# Nanobody recognition of the UPF0102 protein MGEO_03835

The target is the UPF0102 protein MGEO_03835, from Rhodobacterales.

Target sequence: MHRTNYHAGVSAEQAVARHYQDRGAVLRETRWRGRSGEIDLILSEGDRVVFVEVKKSRTHAQAVQRVTARQIGRIMRSAEDYLGRCPAGALTDARLDVALVDAEGRIDILPNASMGF

Starting nanobody, numbered sequentially along the chain: EVQLVESGGGVVQPGGSLRLSCAASGFTDSILAMYWYRQAAGIERELIASIFLGGLISYVDSVKGRFTISRDNSENTMYLQMNSLRAEDTGLYYCASGVSGFRFLRTDYPSYWGQGTLVTVSS

Here is the predicted structure of the unmutated complex.
């Protein structure tokens, strides 16, 4: 994957979406706008909905330091909006991941960023 | 060799406290996130607390207000202060972490796990 990640015009979000799809996830939405803000990616892993916040910086360490509790809270409120509109029903299993992208396009995933937020 | 070593587990009465530690060694890059999981008998392992390098902390609802995760100055030791313990907190507690990584490591996060430290809450 990383030997082929450098593509002119490919956004960090597109690269991250591909990363999940290579692992069997199905992309549902990109840049989906809820009432509390935009969600970068929404995917499904079977019955589970995966929300993804993409952070790009020069290094993964720099990217992760830009993840704030306020931002996670806004994303989770929009995620609840999405889940409430889902025709599949009331109790959707869901998680929020943070995907970190460095200057070379390398992707690191921090799963379950939204636990008990 | 990368290692995560938990300590501090034990037997405690309901309402009591324990402090767990997770010492990380052998990492060559910054540890971006560290996690506590727990596993009760017959149940799948549950993520209960996380701390990111930048200081973002998250807890599952069942431990909020009772457990406090922290990370020391070295960024290589993580702690879980557990107060007001209940019988349902009984289980194996695992420390977990990932390496900031290249795809070539072929590991999902968390990539590294400790062996677990047993916490028993009983009268």
């Amino acid at each position: 994957m990383h030997r082929t990640n450098y593509h002119a015009g490919v956004s960090a979000e597109q690269a991250v979406a591909r990363h999940y799809q290579d692992r069997g996830a199905v992309l549902r939405e990109t840049r989906w706008r809820g009432r509390s803000g935009e969600i970068d990616l929404i995917l499904s892993e079977g019955d589970r909905v995966v929300f993804v916040e993409v952070k790009k910086s020069r290094t993964h360490a720099q990217a992760v330091q830009r993840v704030t509790a306020r931002q996670i809270g806004r994303i989770m409120r929009s995620a609840e909006d999405y889940l409430g509109r889902c025709p599949a029903g009331a109790l959707t299993d869901a998680r929020l991941d943070v995907a970190l992208v460095d200057a070379e396009g390398r992707i690191d995933i921090l799963p379950n960023a939204s636990m008990g937020f | 060799e990368v290692q995560l070593v938990e300590s501090g587990g034990g037997v405690v009465q309901p309402g009591g406290s324990l402090r767990l530690s997770c010492a990380a060694s052998g990492f060559t890059d910054s540890i971006l996130a560290m996690y506590w999981y727990r596993q009760a008998a017959g149940i799948e392992r549950e993520l209960i607390a996380s701390i990111f390098l930048g200081g973002l902390i998250s807890y599952v609802d069942s431990v909020k207000g009772r457990f406090t995760i922290s990370r020391d100055n070295s960024e290589n030791t993580m702690y879980l202060q557990m107060n007001s313990l209940r019988a349902e907190d009984t289980g194996l507690y695992y420390c977990a972490s990932g390496v900031s990584g290249f795809r070539f490591l072929r590991t999902d996060y968390p990539s590294y796990w400790g062996q677990g430290t047993l916490v028993t809450v009983s009268s």

Every structure and binding outcome described here comes from prediction, and none from experiment.

## Side chains of CDR2 and CDR1

The first variant makes the change L56I in CDR2, where the binder's leucine rests against target A69 and I72. The modelled interface deteriorates sharply. The variant cannot be placed on the target with any confidence, so there are no new contacts to explain why moving a branch point should cost so much. The starting design remains the current lead.

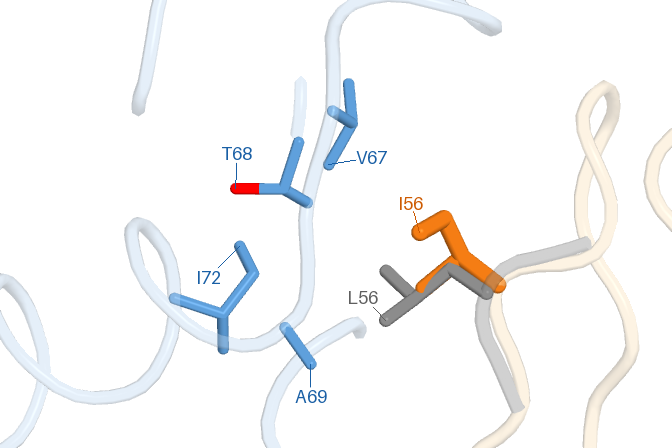
L56I, with the variant laid onto the earlier design's pose, the old side chain in gray, the new one in orange and target V67, T68, A69 and I72 in blue. Here and below, any dashes link polar atoms that lie close in one sampled model; the discussion ignores those that don't recur across predictions.

Y35L replaces a CDR1 tyrosine that only grazes target L110 and P111. The result is a large deterioration of the modelled interface, and the tyrosine stays. No reliable pose emerges for the variant. The aromatic ring may support the nanobody's binding face in a way that the smaller leucine cannot, although its light contact with the target does not itself account for the loss.

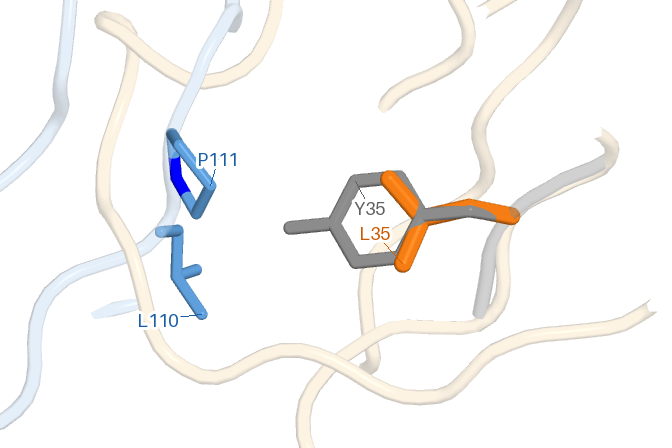
Y35L beside target L110 and P111, with the variant laid onto the earlier design's pose.

## The phenylalanines of CDR3

F104S puts a small polar residue in place of a phenylalanine that has no lasting contact with the target. The modelled interface improves greatly, and this variant becomes the current lead. The backbone of S104 forms a hydrogen bond to target R23, while binder D108, further along the loop, comes to lie against target R95. Neither contact uses the serine side chain, so the likely benefit lies in removing an unpartnered hydrophobic ring and letting CDR3 settle against the target.

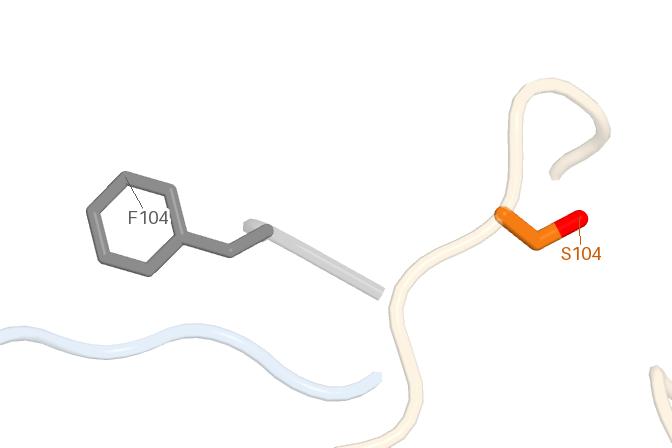
F104S, with the old binder laid onto the new pose and no target residue near enough to be drawn.

F102G removes the side chain of a nearby phenylalanine, which just brushes target I107. The modelled interface improves, and the change joins F104S in the current lead. G102 makes only faint contact with target D108, but the whole pose shifts. Binder L47 moves from target N112 and M115 to A113, binder F52 exchanges target A113 for N112, and binder S50 gains a hydrogen bond to the A113 backbone. A bulky hydrophobic group with little to rest on may have been hindering the fit.

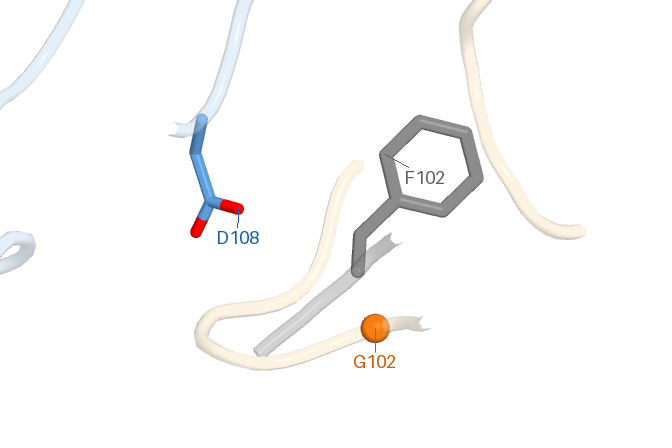
F102G and the neighbouring target residue D108.

## CDR2 and the middle of CDR3

In CDR2, G54Q adds a long polar side chain to a glycine at the edge of contact with target Q65. Here the modelled interface deteriorates, and the change is dropped. Yet Q54 lies against Q65 and hydrogen bonds to the backbone of target V64 and V67. Binder F52, L56 and V60 also pick up target V67, T68 and G116, respectively, while binder L53 loses Q65. The new bonds may not repay the cost of fitting a side chain here and stripping water from its amide.

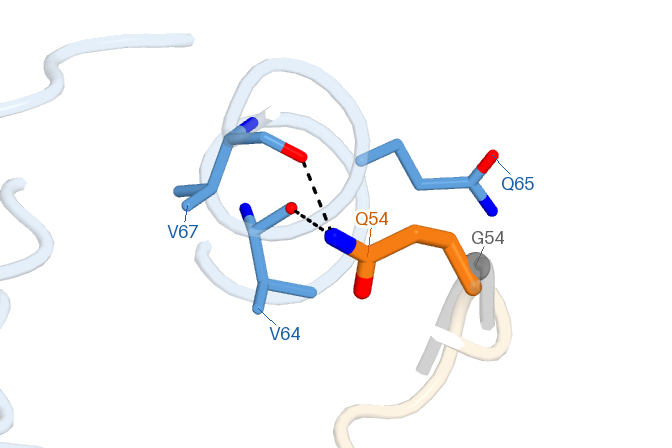
G54Q among target V64, Q65 and V67.

S58F alters a CDR2 serine that hydrogen bonds to target N112 and S114 and sits against A113 and S114. The modelled interface deteriorates relative to the current lead, which keeps its serine. The phenyl ring reaches target I72, N112 and A113, and binder L47, L56 and Y109 gain contacts with target N112, T68 and L110, respectively. The serine's hydrogen bonds are gone, however, which suggests that this target loop is better served by a small polar partner than by added hydrophobic surface.

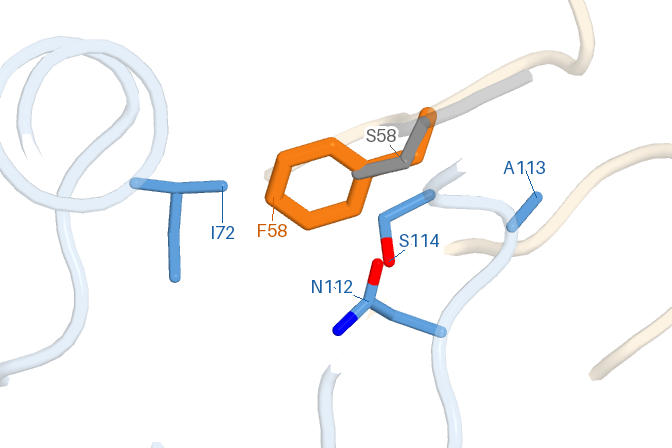
S58F with target I72, N112, A113 and S114.

Back in CDR3, G102H places an imidazole ring where glycine skims target D108. The modelled interface is essentially unchanged, and G102 is retained. Histidine makes the same marginal contact. The position evidently has room for a side chain, so the earlier gain probably owes more to the loss of phenylalanine than to any special property of glycine.

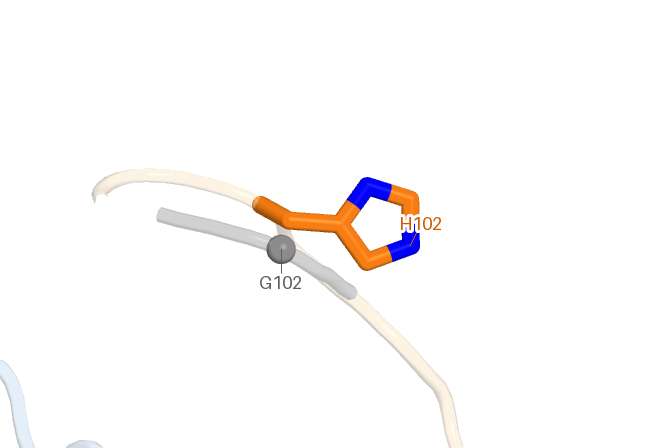
G102H, with no target residue close enough to be shown.

G54Y introduces an aromatic residue at the CDR2 glycine that lightly touches target Q65. A severe deterioration of the modelled interface follows, and the current lead stands. The variant has no dependable pose from which to read contacts. Taken with glutamine, tyrosine suggests that position 54 either has little room to spare or needs a backbone conformation that comes most easily to glycine.

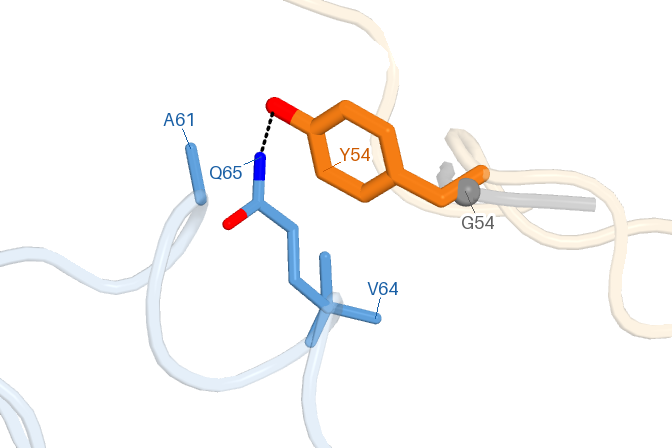
G54Y near target A61, V64 and Q65.

## CDR3 beside target H60 and the D108–P111 strand

S100R exchanges a serine that hydrogen bonds to target H60 for a long, positively charged residue. The modelled interface deteriorates, so the change is not carried forward. Arginine loses that bond and only grazes target D108, forming no salt bridge. The pose shifts as well: binder Y35 loses its contact and hydrogen bond with target P111, L47 returns from target A113 to N112 and M115, and F52 regains A113. The short hydroxyl side chain seems to match the distance to H60, and a nearby opposite charge is apparently no substitute.

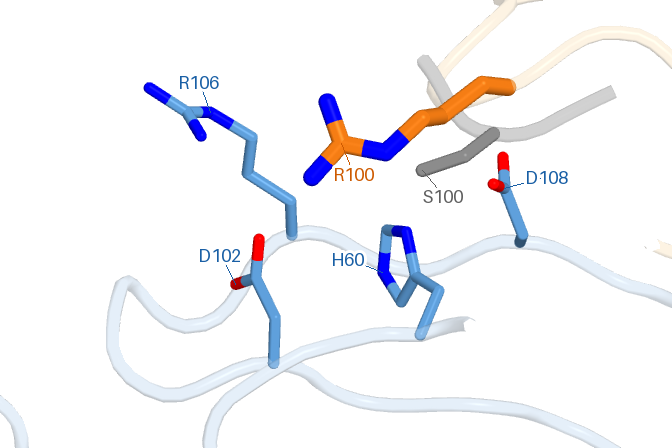
S100R with target H60, D102, R106 and D108.

G98V adds a small branched side chain near the base of CDR3, where glycine scarcely reaches target L110. With valine the modelled interface improves, and the current lead now carries F104S+F102G+G98V. Binder V98 fits against L110, and binder L32 gains target L100. Binder L47 trades target A113 for N112 and M115, while S50 loses its bond to A113 and F52 its contact with N112. Valine probably fills a small hydrophobic gap beside the target leucine.

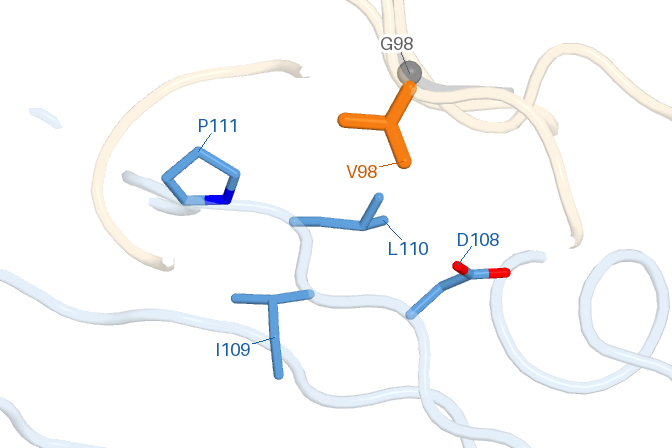
G98V alongside target D108, I109, L110 and P111.

## Hydrophobic contacts of CDR2 and the base of CDR3

L53F enlarges a CDR2 leucine that lies against A61 and V64 on a target helix. The modelled interface holds about level, and leucine is kept. F53 gives up those contacts, but its backbone hydrogen bonds to target Q65, and the adjacent binder F52 gains target V67. The gains and losses appear to cancel.

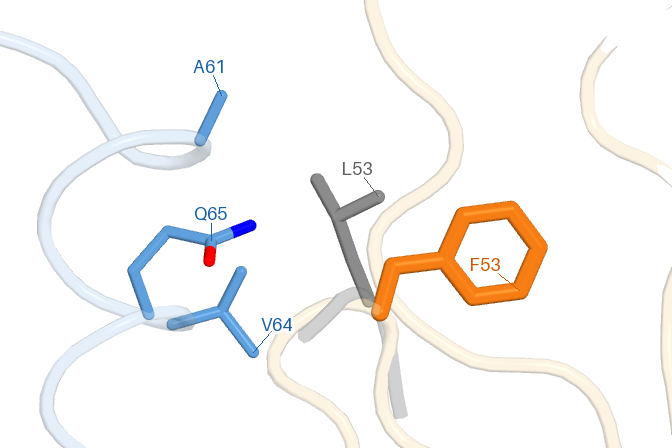
L53F next to target A61, V64 and Q65.

V98W puts tryptophan in place of the binder valine that rests on target L110. The modelled interface deteriorates markedly, leaving valine in the current lead. The indole spreads across target I109, L110 and P111, but binder L32 loses target L100 and binder P110 loses target P111. A space that glycine underfills and valine suits is probably overfilled by tryptophan, which widens its own contact at the expense of others.

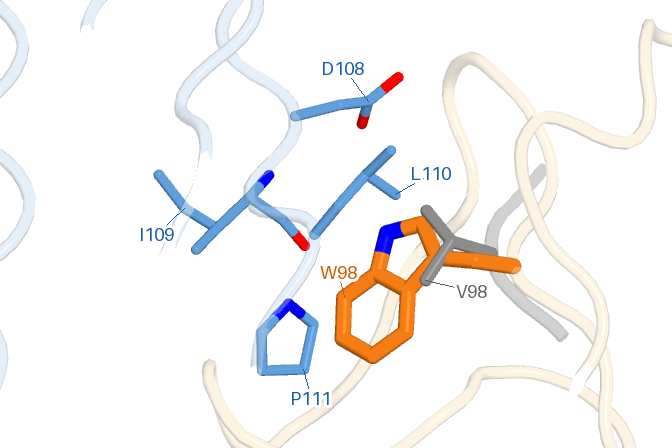
V98W against target D108, I109, L110 and P111.

L56I is now made in the current lead, where the leucine contacts only target A69. This time the modelled interface is little altered, and the change is not adopted. I56 meets target V67, T68 and A69, and the hydrogen bond from binder S58 moves from the backbone of target A113 to that of M115. Since the same change is very costly in the starting design, its effect seems to depend on the rest of the binder. The altered CDR3 may hold the complex well enough to absorb a small rearrangement in CDR2.

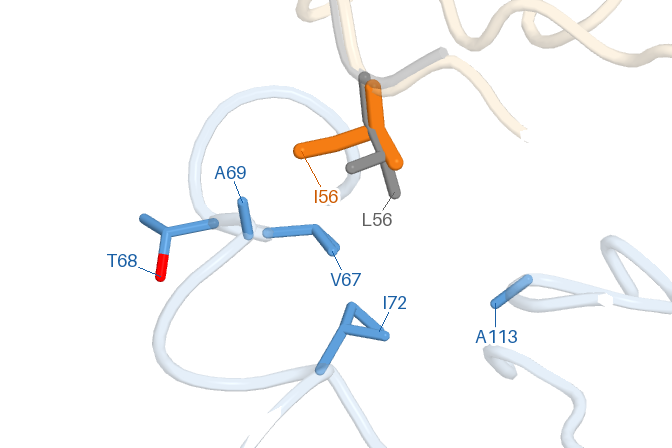
L56I with target V67, T68, A69, I72 and A113.

## CDR3 and CDR1 around target D108

G102K brings a positive charge to the glycine that lies just within reach of target D108. The modelled interface neither improves nor deteriorates appreciably, and glycine stays. Lysine finds no stable partner on the target. The pose shifts, with binder L47 gaining target P111 and A113 and binder S50 bonding to the A113 backbone, while binder L32, L47 and F52 lose target L100, M115 and A113, respectively. Like histidine, lysine is probably tolerated because a polar side chain can remain in solvent.

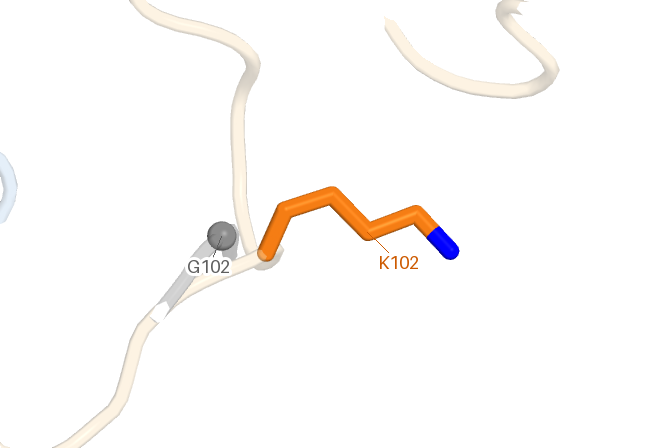
G102K, with no target residue within drawing distance.

S100R is repeated with binder V98 now in place, again replacing the serine that hydrogen bonds to target H60. The modelled interface deteriorates steeply, and the serine is retained. Arginine makes only glancing contact with target H60 and D108. Binder L32 and A33 part from target L100 and L110, and binder S58 loses its bond to the target A113 backbone. In both settings, the long side chain appears to sacrifice a well-placed hydrogen bond and disturb contacts some distance away.

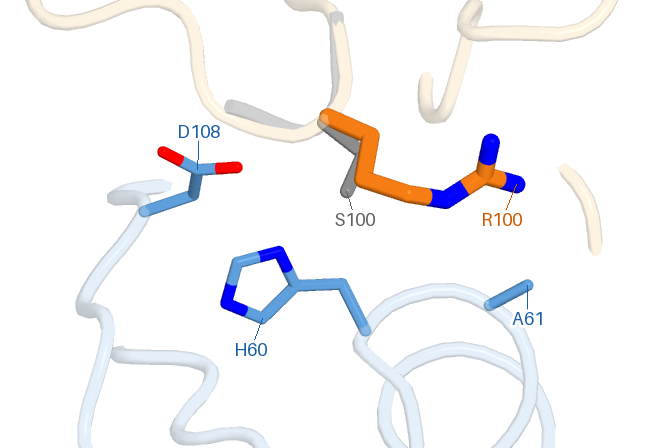
S100R beside target H60, A61 and D108.

In CDR1, L32Y replaces a leucine that nestles against target H60, L100 and D108. The modelled interface deteriorates, and the current lead is unchanged. Tyrosine keeps H60 and L100, loses D108 and adds target A61 and L110, but the pose moves. Binder L47 switches from target M115 to A113, F52 switches from A113 to target V67, and binder S50 replaces S58 in bonding to the A113 backbone. The larger, rigid ring probably fits only by pushing the nanobody into a less favorable position.

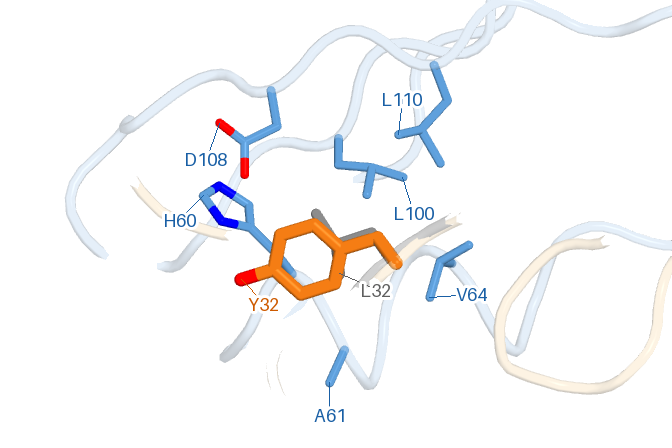
L32Y among target H60, A61, V64, L100, D108 and L110.

## The interface as a whole

The best design of the series is F104S+F102G+G98V, whose modelled interface is confidently predicted and greatly improved over that of the starting nanobody.

Final sequence: EVQLVESGGGVVQPGGSLRLSCAASGFTDSILAMYWYRQAAGIERELIASIFLGGLISYVDSVKGRFTISRDNSENTMYLQMNSLRAEDTGLYYCASVVSGGRSLRTDYPSYWGQGTLVTVSS

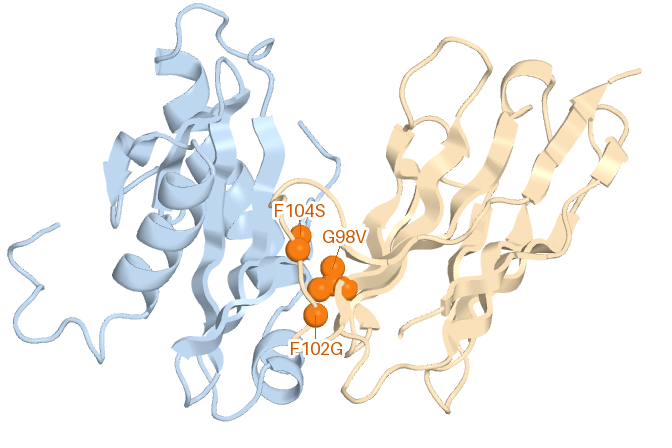
The whole final complex, with the target in pale blue, the binder in pale orange and the side chains that differ from the start as orange spheres.

The predictions favor a binder that covers the hydrophobic surface around target L110 and V64 with closely fitted side chains. Binder A33, F52 and V98 converge on L110, and F52 also reaches the target's V64, V98 and A113. Leucines extend the patch: binder L32 meets target L100, L53 meets A61 and V64, L56 meets A69, and framework L47 meets N112 and M115. Valine is preferred at binder position 98 and leucine at 32, whereas 53 accepts phenylalanine and, with the final CDR3, 56 accepts isoleucine.

Around this patch, the predictions favor precisely placed polar groups. Binder Y35 and S58 hydrogen bond to the backbone of target P111 and A113, respectively, binder S100 bonds to target H60, and the backbone of binder G101 bonds to target D108. Further along CDR3, T107 lies against target Y20 and I109 and bonds to E45 and R95, and P110 rests on target P111. Binder D108 forms a salt bridge with target R48, though it also sits near the like charge of target E45. No variant tests binder positions 101, 107, 108 or 110, so their individual worth is unknown.

The predictions disfavor phenylalanine at binder positions 102 and 104, where glycine or a polar residue at 102 and serine at 104 do better. They also weigh against replacing G54 with a large residue, Y35 with leucine or S100 with arginine, and against aromatic bulk at 32, 58 and 98. A side chain that touches more of this target often gives a poorer modelled interface, so each change is best judged by what happens to the contacts around it as well.